Fitting a nanobody to a helix-turn-helix regulator from Erysipelothrix

A binder at this site has to cover exposed apolar side chains while accommodating the charged and polar groups that lie among them. The target is a helix-turn-helix transcriptional regulator from Erysipelothrix, possibly a single domain of it, and the binder is a nanobody. Every structure and every effect on binding described here is predicted by computation, and none has been measured.

Target sequence: MEEHLTIKQMRHIKGLSQESAAKSVGLSREHLGRIEKDPEQLRKVKIDTILNLVNHYGFSIGDVYFFKQ

Starting nanobody: EVQLVESGGGLVQPGGSLRLSCTTSTSTLRIFHIGWYRQAPGKQRELVASIIGGTRLKYADSMKGRFTISRDNARNTVFLEMNNLTTEDTAVYYCNALATYNPYDVLAYWGQGTQVTVSS

The two are predicted to dock like this:
């Protein structure tokens, strides 16, 4: 559990606003907000976008908590 | 509620060292991250180093090799050892705890900050 982080948790660790983070990977702030709130929205995002976001935060895709069982 | 108290800041010459301390209160919340951030005048606050999940250490790329984060669980204290300091390290250093009761929320708690000034 401690080894997996949500996208929101990663952003907070990096210390970025939604606006700054979204701009860096070509998302709207609103789209990033939806991704952070709703696991189903995250599942609909292209893997390349997720990878870019996670790498921008300084993490790897293997660190991501995608959803509860 | 998490309370954080920083100490150990001060004035130091270039090439010198400091050790910052951050003592946290006990809490029923799950703290998933404790870290050090800094903010220099006119700059945005930036991550320096953190402990994730109690065991995983993460450093900002520019700090790697000079700064060491560690913790003493018995004293609820996290340390930042800063070596080979330069004037560019001058900033207010903040301790931060991130906690949650569920994976889709983040609660952030900050200390008051401790000034580090590197000057000859």
């Amino acid at each position: 559990m401690e080894e997996h982080l949500t996208i929101k948790q990663m952003r907070h660790i990096k210390g970025l606003s939604q606006e700054s983070a979204a701009k860096s990977v070509g998302l709207s702030r609103e789209h990033l907000g939806r991704i952070e709130k709703d696991p189903e929205q995250l599942r609909k995002v292209k893997i390349d976008t997720i990878l870019n976001l996670v790498n921008h935060y300084g993490f790897s895709i293997g660190d991501v908590y995608f959803f509860k069982q | 509620e998490v309370q954080l108290v920083e100490s150990g800041g001060g004035l130091v010459q270039p090439g010198g060292s400091l050790r910052l301390s951050c003592t946290t209160s006990t809490s029923t919340l799950r703290i998933f991250h404790i870290g050090w951030y800094r903010q220099a005048p006119g700059k945005q606050r930036e991550l320096v180093a953190s402990i994730i999940g109690g065991t995983r250490l993460k450093y900002a790329d520019s700090m790697k090799g000079r700064f060491t984060i560690s913790r003493d669980n018995a004293r609820n204290t996290v340390f930042l050892e800063m070596n080979n300091l330069t004037t560019e390290d001058t900033a207010v250093y903040y301790c931060n705890a991130l906690a949650t009761y569920n994976p889709y929320d983040v609660l952030a708690y900050w200390g008051q900050g401790t000034q580090v000034t590197v000057s000859s």

Numbering runs sequentially along each chain and follows no antibody scheme. In the starting model, the binder's CDR1 and CDR3 loops meet a target helix bearing Lys8, Gln9, His12 and Ile13, while CDR2 reaches toward target Leu5, Gly58, Phe59 and Asp63. Each trial mutates the best design so far, called the parent sequence, and is compared with it.

The first trial puts histidine in place of Phe32, a CDR1 residue that rests against target Gln9 and Ile13. The variant scores below the parent sequence. It yields no reliable pose, so its contacts are unknown, but a smaller, more polar ring may be a poor partner for isoleucine.

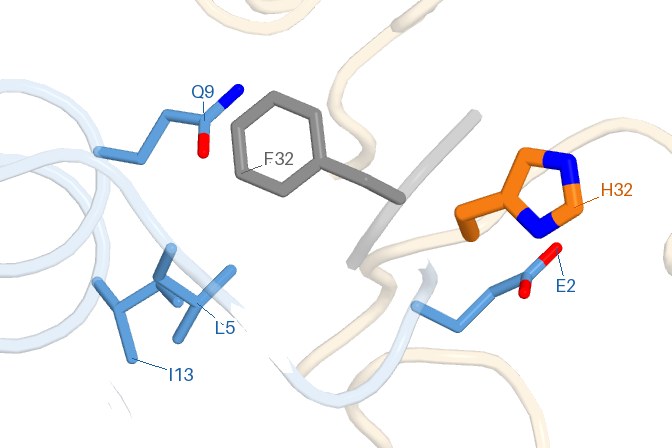
Histidine (orange) in place of Phe32 (gray), overlaid on the parent's pose, with target Leu5, Gln9 and Ile13 in blue. The close-ups each come from a single predicted structure, whose polar contacts are dashed; only those that persist from model to model count as bonds in the text.

The second trial tests threonine in place of the same Phe32. This mutation is also expected to hurt. Again the binder cannot be placed with confidence; a short polar side chain probably cannot cover the surface that the phenyl ring does.

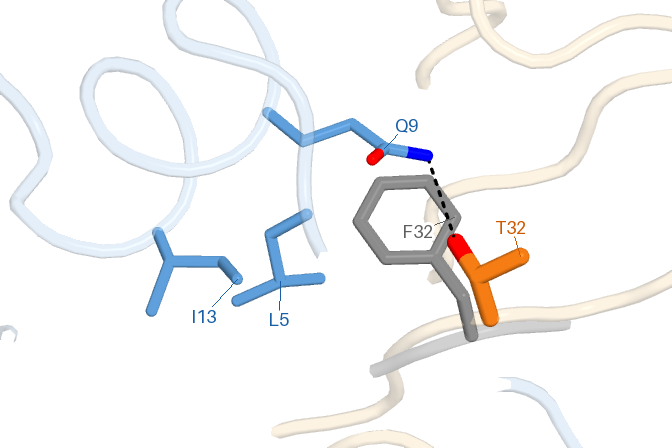
Threonine in place of Phe32, near target Leu5, Gln9 and Ile13.

The third trial combines alanine in place of Phe32, leucine in place of Arg56 and isoleucine in place of Lys58. The latter two positions, in CDR2, both touch target Phe59; the arginine also forms a salt bridge with target Asp63, and the lysine lies against target Gly58 and hydrogen-bonds to its backbone. The combination scores below the parent sequence. With no dependable pose, the loss of the ring cannot be separated from the loss of the charged groups.

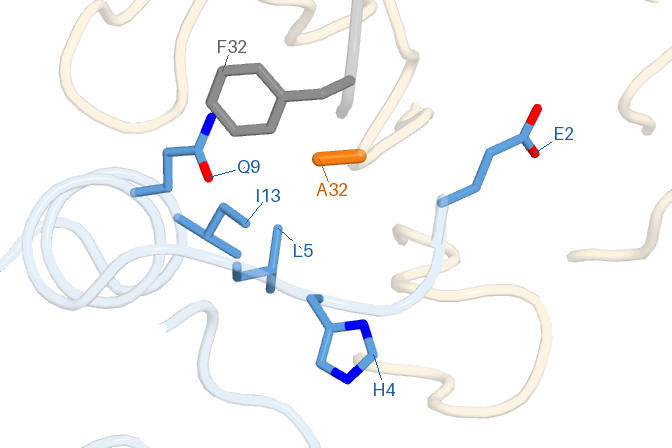
Alanine in place of Phe32, with target Leu5, Gln9 and Ile13.

In the fourth trial, glycine in place of Leu98 removes a CDR3 side chain that lies against target His12 and Ile13. The change is expected to hurt. The model gives no trustworthy arrangement, although an empty space and a looser loop are plausible costs.

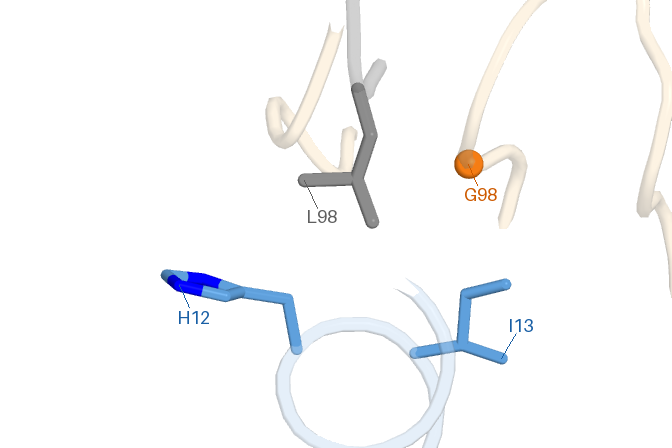
Glycine in place of Leu98, beside target His12 and Ile13.

The fifth trial introduces tyrosine in place of Arg30, phenylalanine in place of Ile52 and serine in place of Val106. Arg30 in CDR1 only grazes target Gln9, Ile52 in CDR2 sits among target Leu5, Ile13 and Phe59, and Val106 in CDR3 meets target Lys8, Gln9 and His12. This variant scores far below the starting design, which remains the parent sequence. No reliable pose emerges, so crowding at position 52 and lost apolar contact at 106 are only conjectures.

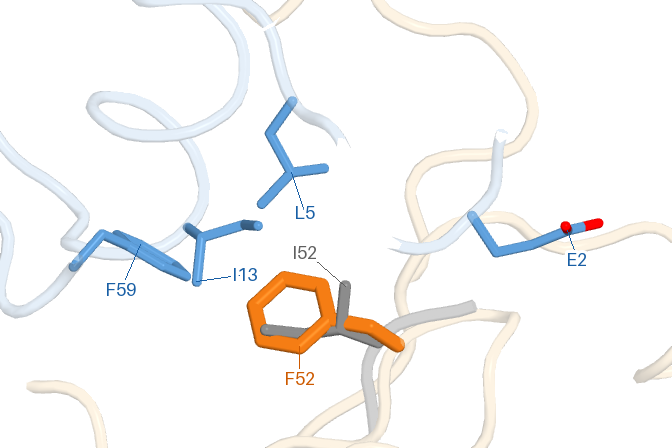
Phenylalanine in place of Ile52, overlaid on the parent's pose, with target Leu5, Ile13 and Phe59.

The sixth trial puts arginine in place of Gly54, a CDR2 residue with no persistent target contact. It scores above the parent sequence and is carried forward. The arginine finds no steady partner either, so the contacts do not explain the gain.

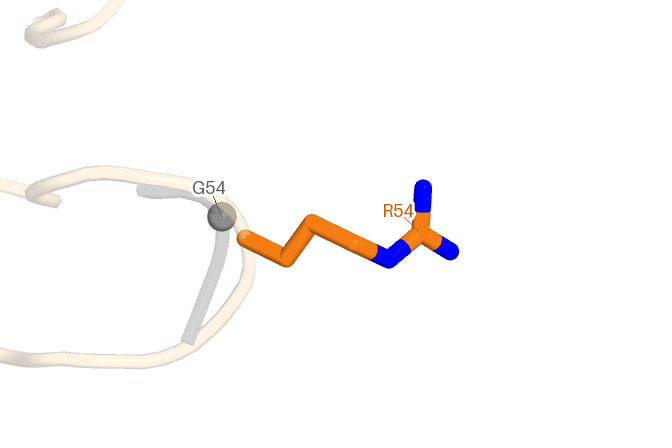
Arginine in place of Gly54, with no target residue near enough to be drawn.

Next door, the seventh trial tests leucine in place of Gly53, which brushes target Glu3. The variant scores about level with the parent sequence and is not kept. Leucine reaches target Glu3 and Leu5, but binder Ile52 loses Leu5, and binder Tyr37 and Lys58 lose hydrogen bonds to the target backbone. The gains and losses may cancel.

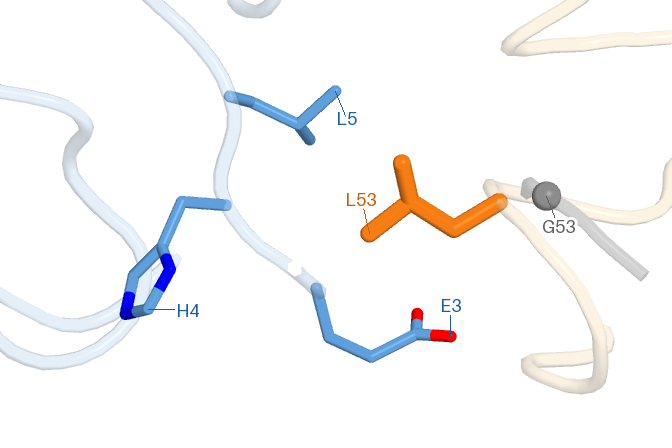
Leucine in place of Gly53, near target Glu3, His4 and Leu5.

The eighth trial brings methionine in place of Lys58 and, in CDR3, serine in place of Thr100 and arginine in place of Tyr101. The lysine contacts target Gly58 and Phe59, the threonine scarcely reaches target Gln9, and the tyrosine has no stable contact. Together the mutations are expected to help, and all three enter the parent sequence. Methionine keeps the lysine's packing without its hydrogen bond, serine hydrogen-bonds to Gln9, and arginine stays free, while binder Phe32 gains target Leu5. Either the new bond or an uncharged chain beside Phe59 could be responsible, but neither is tested alone.

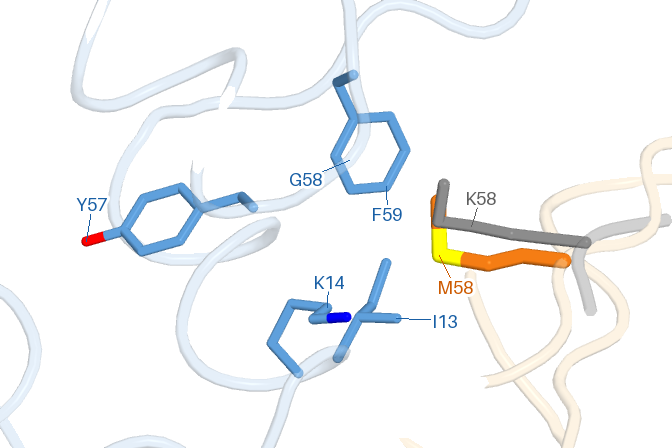
Methionine in place of binder Lys58, with target Ile13, Lys14, Gly58 and Phe59.

The ninth trial puts tryptophan in place of the new Met58, which lies on target Gly58 and Phe59. The result scores far below the parent sequence. Tryptophan leaves both residues and only skims target Lys14, suggesting that its rigid rings do not fit where methionine does. New backbone hydrogen bonds from binder Arg54 to target Glu3 and from binder Pro103 to target Thr6 do not compensate.

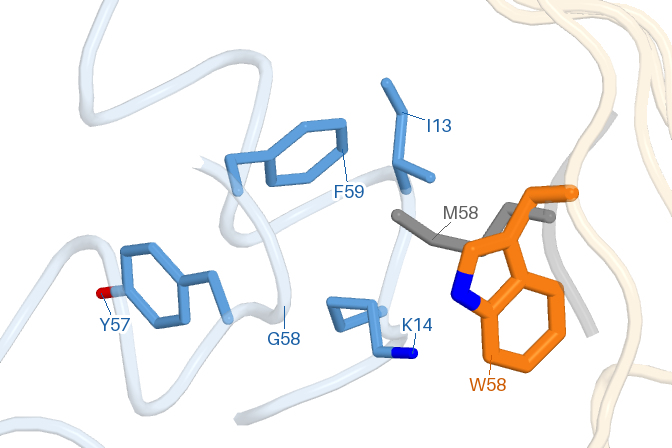
Tryptophan in place of binder Met58, with target Lys14, Gly58 and Phe59.

The tenth trial has methionine in place of His33, lysine in place of Arg56 and leucine in place of Met58. His33 in CDR1 touches target Ile13, while the other two share target Phe59, with Arg56 also bridging to target Asp63. The set is expected to hurt greatly. Met33 and Lys56 preserve their predecessors' contacts, whereas Leu58 leaves target Gly58 and Phe59 for faint contact with Ile13 and Lys14. That makes the branched leucine a suspect, though its effect is not isolated.

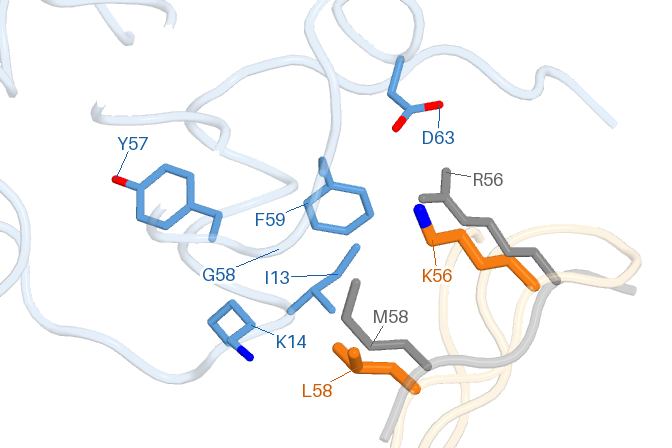
Leucine in place of Met58 and lysine in place of Arg56, with target Lys14, Gly58, Phe59 and Asp63.

The eleventh trial uses tyrosine in place of Phe32, threonine in place of Leu57 and isoleucine in place of Leu98. Phe32 now covers target Leu5, Gln9 and Ile13, Leu57 in CDR2 has no lasting contact, and Leu98 meets target His12 and Ile13. The variant scores far below the parent sequence. Tyrosine keeps only marginal contact with Leu5 and Gln9, perhaps because its hydroxyl is hard to accommodate; Thr57 stays free and Ile98 retains leucine's partners. Binder Tyr104 also shifts, losing target Lys8 and Phe67 and gaining Thr6. No one mutation can be blamed from this trial alone.

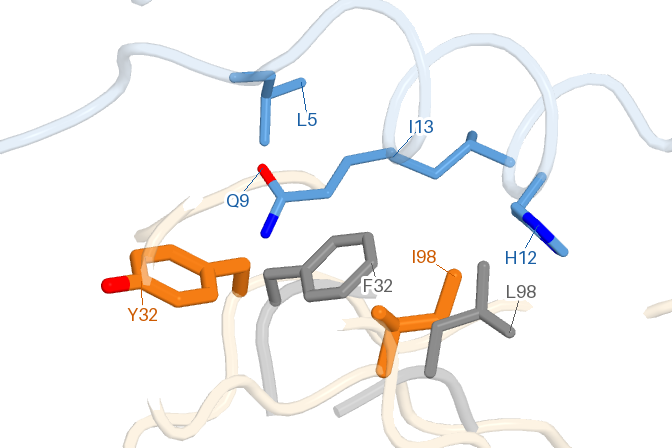
Tyrosine in place of Phe32 and isoleucine in place of Leu98, with target Leu5, Gln9, His12 and Ile13.

The twelfth trial returns to the contact with target Gly58 and Phe59, with tyrosine in place of Met58. This is expected to hurt. Like tryptophan, tyrosine merely grazes target Lys14. Binder Arg30 and Arg54 gain polar contacts with target His4 and Glu3, respectively, but binder Tyr37 loses its bond to target Ile13 and binder Ile52 loses target Leu5. The position seems to prefer a flexible, unbranched chain.

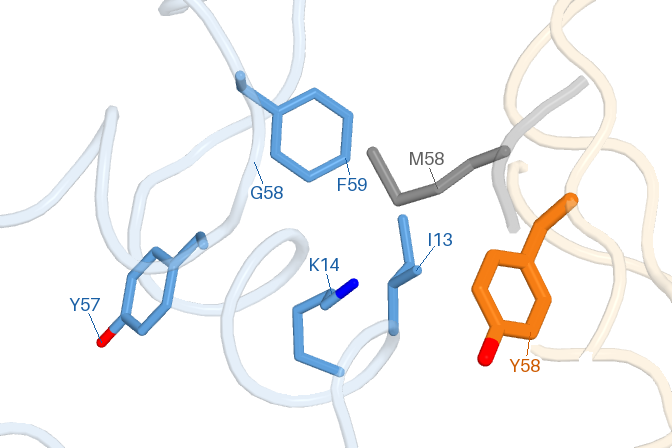
Tyrosine in place of binder Met58, with target Lys14, Gly58 and Phe59.

The thirteenth trial takes isoleucine in place of Leu98 on its own, opposite target His12 and Ile13. It scores far below the parent sequence. Isoleucine touches the same residues, so the contacts offer no explanation. Branching closer to the backbone may disturb the fit or the shape of CDR3, and this mutation alone could account for the eleventh trial.

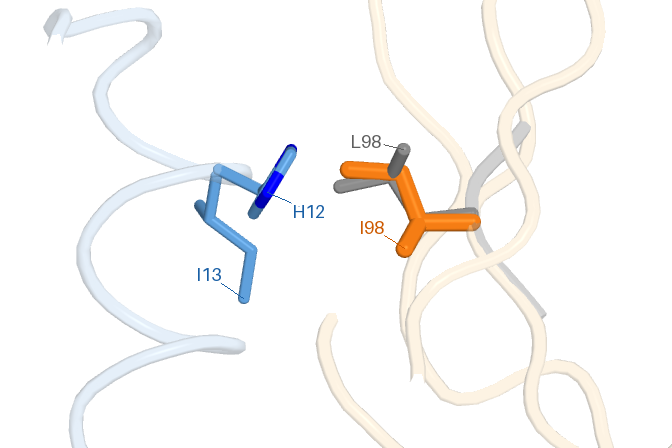
Isoleucine in place of Leu98, beside target His12 and Ile13.

The fourteenth trial combines histidine in place of Arg30, threonine in place of Leu98 and glutamine in place of Tyr104. Arg30 now lightly touches target Glu3, and Leu98 rests on target His12 and Ile13. Tyr104 in CDR3 lies against target Lys37, Pro39 and Phe67, with a backbone hydrogen bond to target Lys8. These mutations are expected to hurt severely. His30 and Thr98 have no steady partners, Gln104 keeps only Phe67, and binder Phe32 loses target Gln9 and Ile13. The interface appears to loosen broadly, with no single cause established.

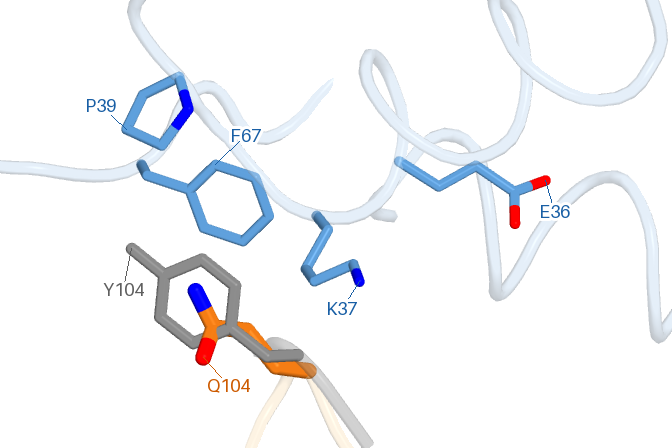
Glutamine in place of Tyr104, near target Lys37, Pro39 and Phe67.

The fifteenth trial puts glycine in place of Asp105. This CDR3 residue forms a salt bridge with target Lys8 in the starting model, but by now only skirts Lys8 and Gln9. The mutation is expected to make little difference and is not retained. Binder Gly105 and Pro103 gain backbone hydrogen bonds to Gln9, while binder Tyr104 loses its bond to Lys8 and binder Ile52 loses target Leu5. The carboxylate appears dispensable in this setting.

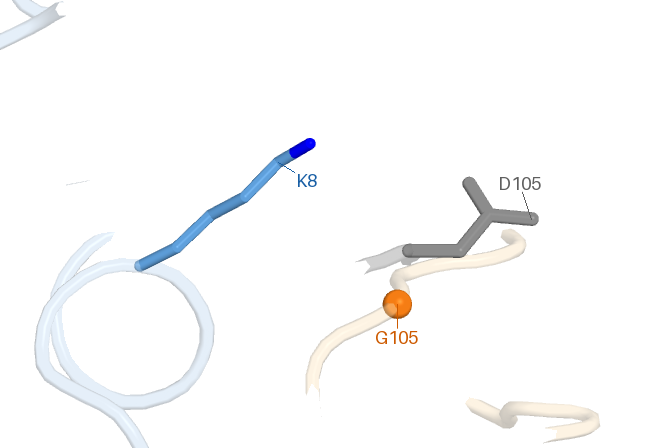
Glycine in place of Asp105, near target Lys8.

The sixteenth trial tests isoleucine in place of Pro103, a CDR3 residue that touches target Tyr65. The variant scores above the parent sequence and replaces it. Isoleucine keeps Tyr65 and adds target Pro39 and Glu40, although binder Ile52 loses target Leu5 and binder Tyr104 loses target Phe67. An apolar side chain spanning these target loops probably contributes, and release from proline's backbone constraint may too.

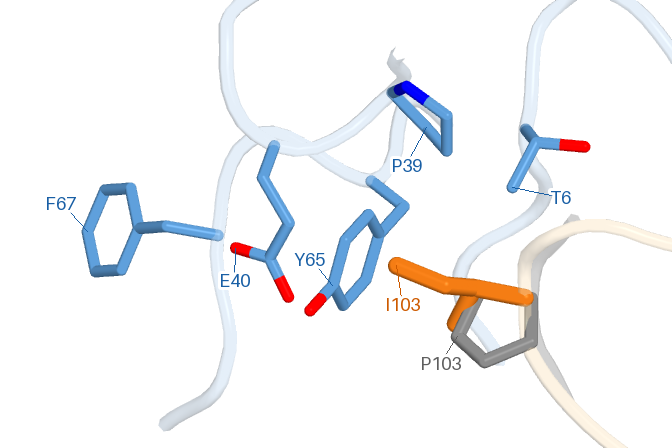
Isoleucine in place of Pro103, with target Pro39, Glu40 and Tyr65.

In the seventeenth trial, tyrosine in place of Ile103 alters that contact with target Pro39, Glu40 and Tyr65. It scores below the parent sequence. Tyrosine keeps Tyr65 but trades the other two for target Thr6, and binder Arg54 picks up target Met1. The long, flat ring may be unable to settle where isoleucine fits.

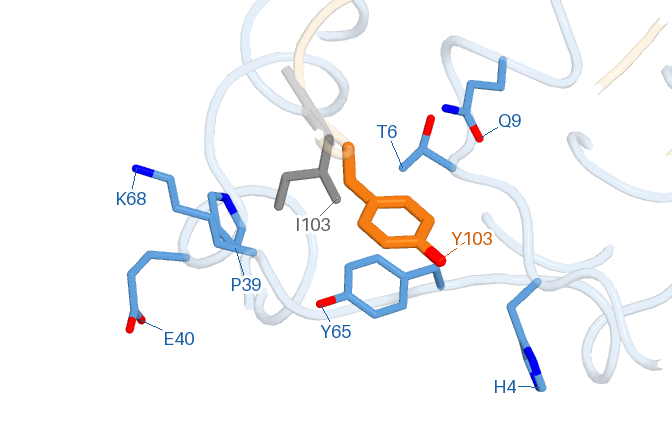
Tyrosine in place of Ile103, with target Thr6, Pro39, Glu40 and Tyr65.

The eighteenth trial revisits leucine in place of Gly53, which now has no consistent target contact. It is expected neither to help nor to hurt appreciably, and glycine stays. Leucine again meets target Glu3 and Leu5, while binder Arg30 touches target Met1 and hydrogen-bonds to the backbone of target Glu2. Extra contact near the target's amino terminus seems to be worth little.

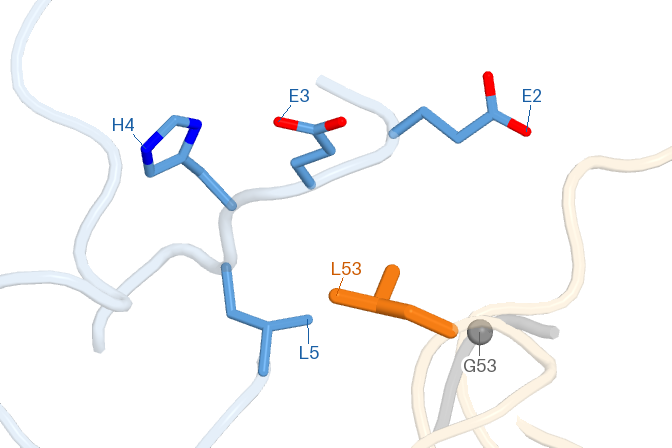
Leucine in place of Gly53, near target Glu2, Glu3, His4 and Leu5.

The nineteenth trial repeats isoleucine in place of Leu98, against target His12 and Ile13, now with binder Ile103 present. Once more it scores far below the parent sequence. The local contacts persist, but Ile103 loses target Pro39 and Glu40, and binder Tyr104 loses its backbone bond to target Lys8. This suggests that position 98 influences how the rest of CDR3 lies.

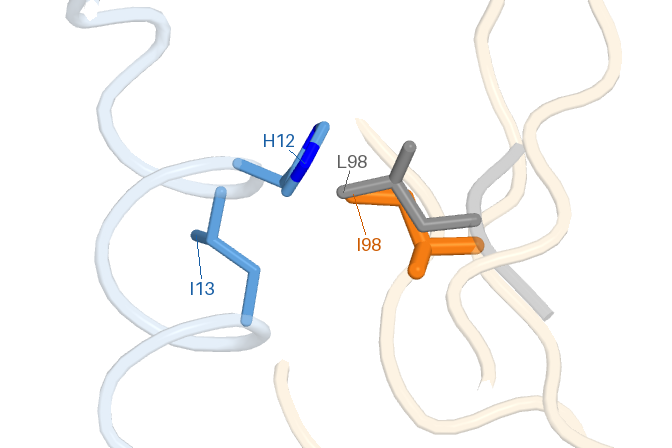
Isoleucine in place of Leu98, with target His12 and Ile13.

The best design overall comes from the sixteenth trial and carries Arg54, Met58, Ser100, Arg101 and Ile103. It scores far above the starting design, although its interface is predicted with only moderate confidence.

Final nanobody: EVQLVESGGGLVQPGGSLRLSCTTSTSTLRIFHIGWYRQAPGKQRELVASIIGRTRLMYADSMKGRFTISRDNARNTVFLEMNNLTTEDTAVYYCNALASRNIYDVLAYWGQGTQVTVSS

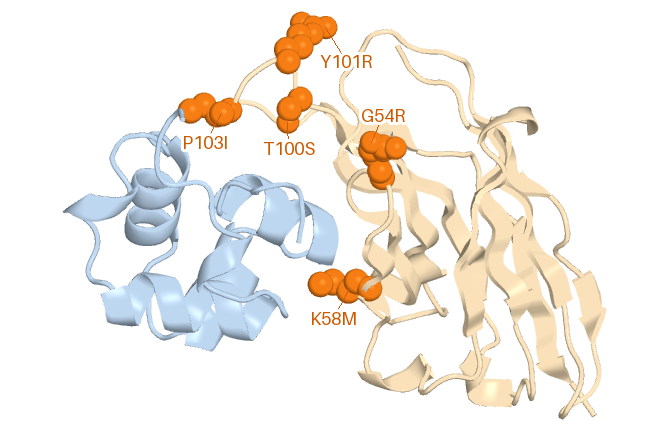
The final complex, with the target in pale blue, the binder in pale orange and side chains that differ from the start as orange spheres.

The predictions favor a binder that surrounds target Ile13 and its neighbors with closely fitted, mostly apolar side chains. Binder position 32 does best with phenylalanine and position 98 with leucine, for which even isoleucine is no substitute. Binder His33, Ile52 and Val106 complete this patch, though none is tested alone, and framework Tyr37 hydrogen-bonds to the backbone of target His12 and Ile13.

Around that center, the favored design lays a slender methionine at position 58 over target Gly58 and Phe59, pairs Arg56 with target Asp63, and offers Ser100 to target Gln9. Isoleucine at 103 spans target Pro39, Glu40 and Tyr65, with binder Tyr104 alongside. Arginine at 54 is favored for reasons the contacts do not reveal. The predictions argue against small or polar residues at 32, glycine or branching next to the backbone at 98, and aromatic rings at 58 or in place of Ile103, and they show no clear reward for simply adding contacts near the target's amino terminus.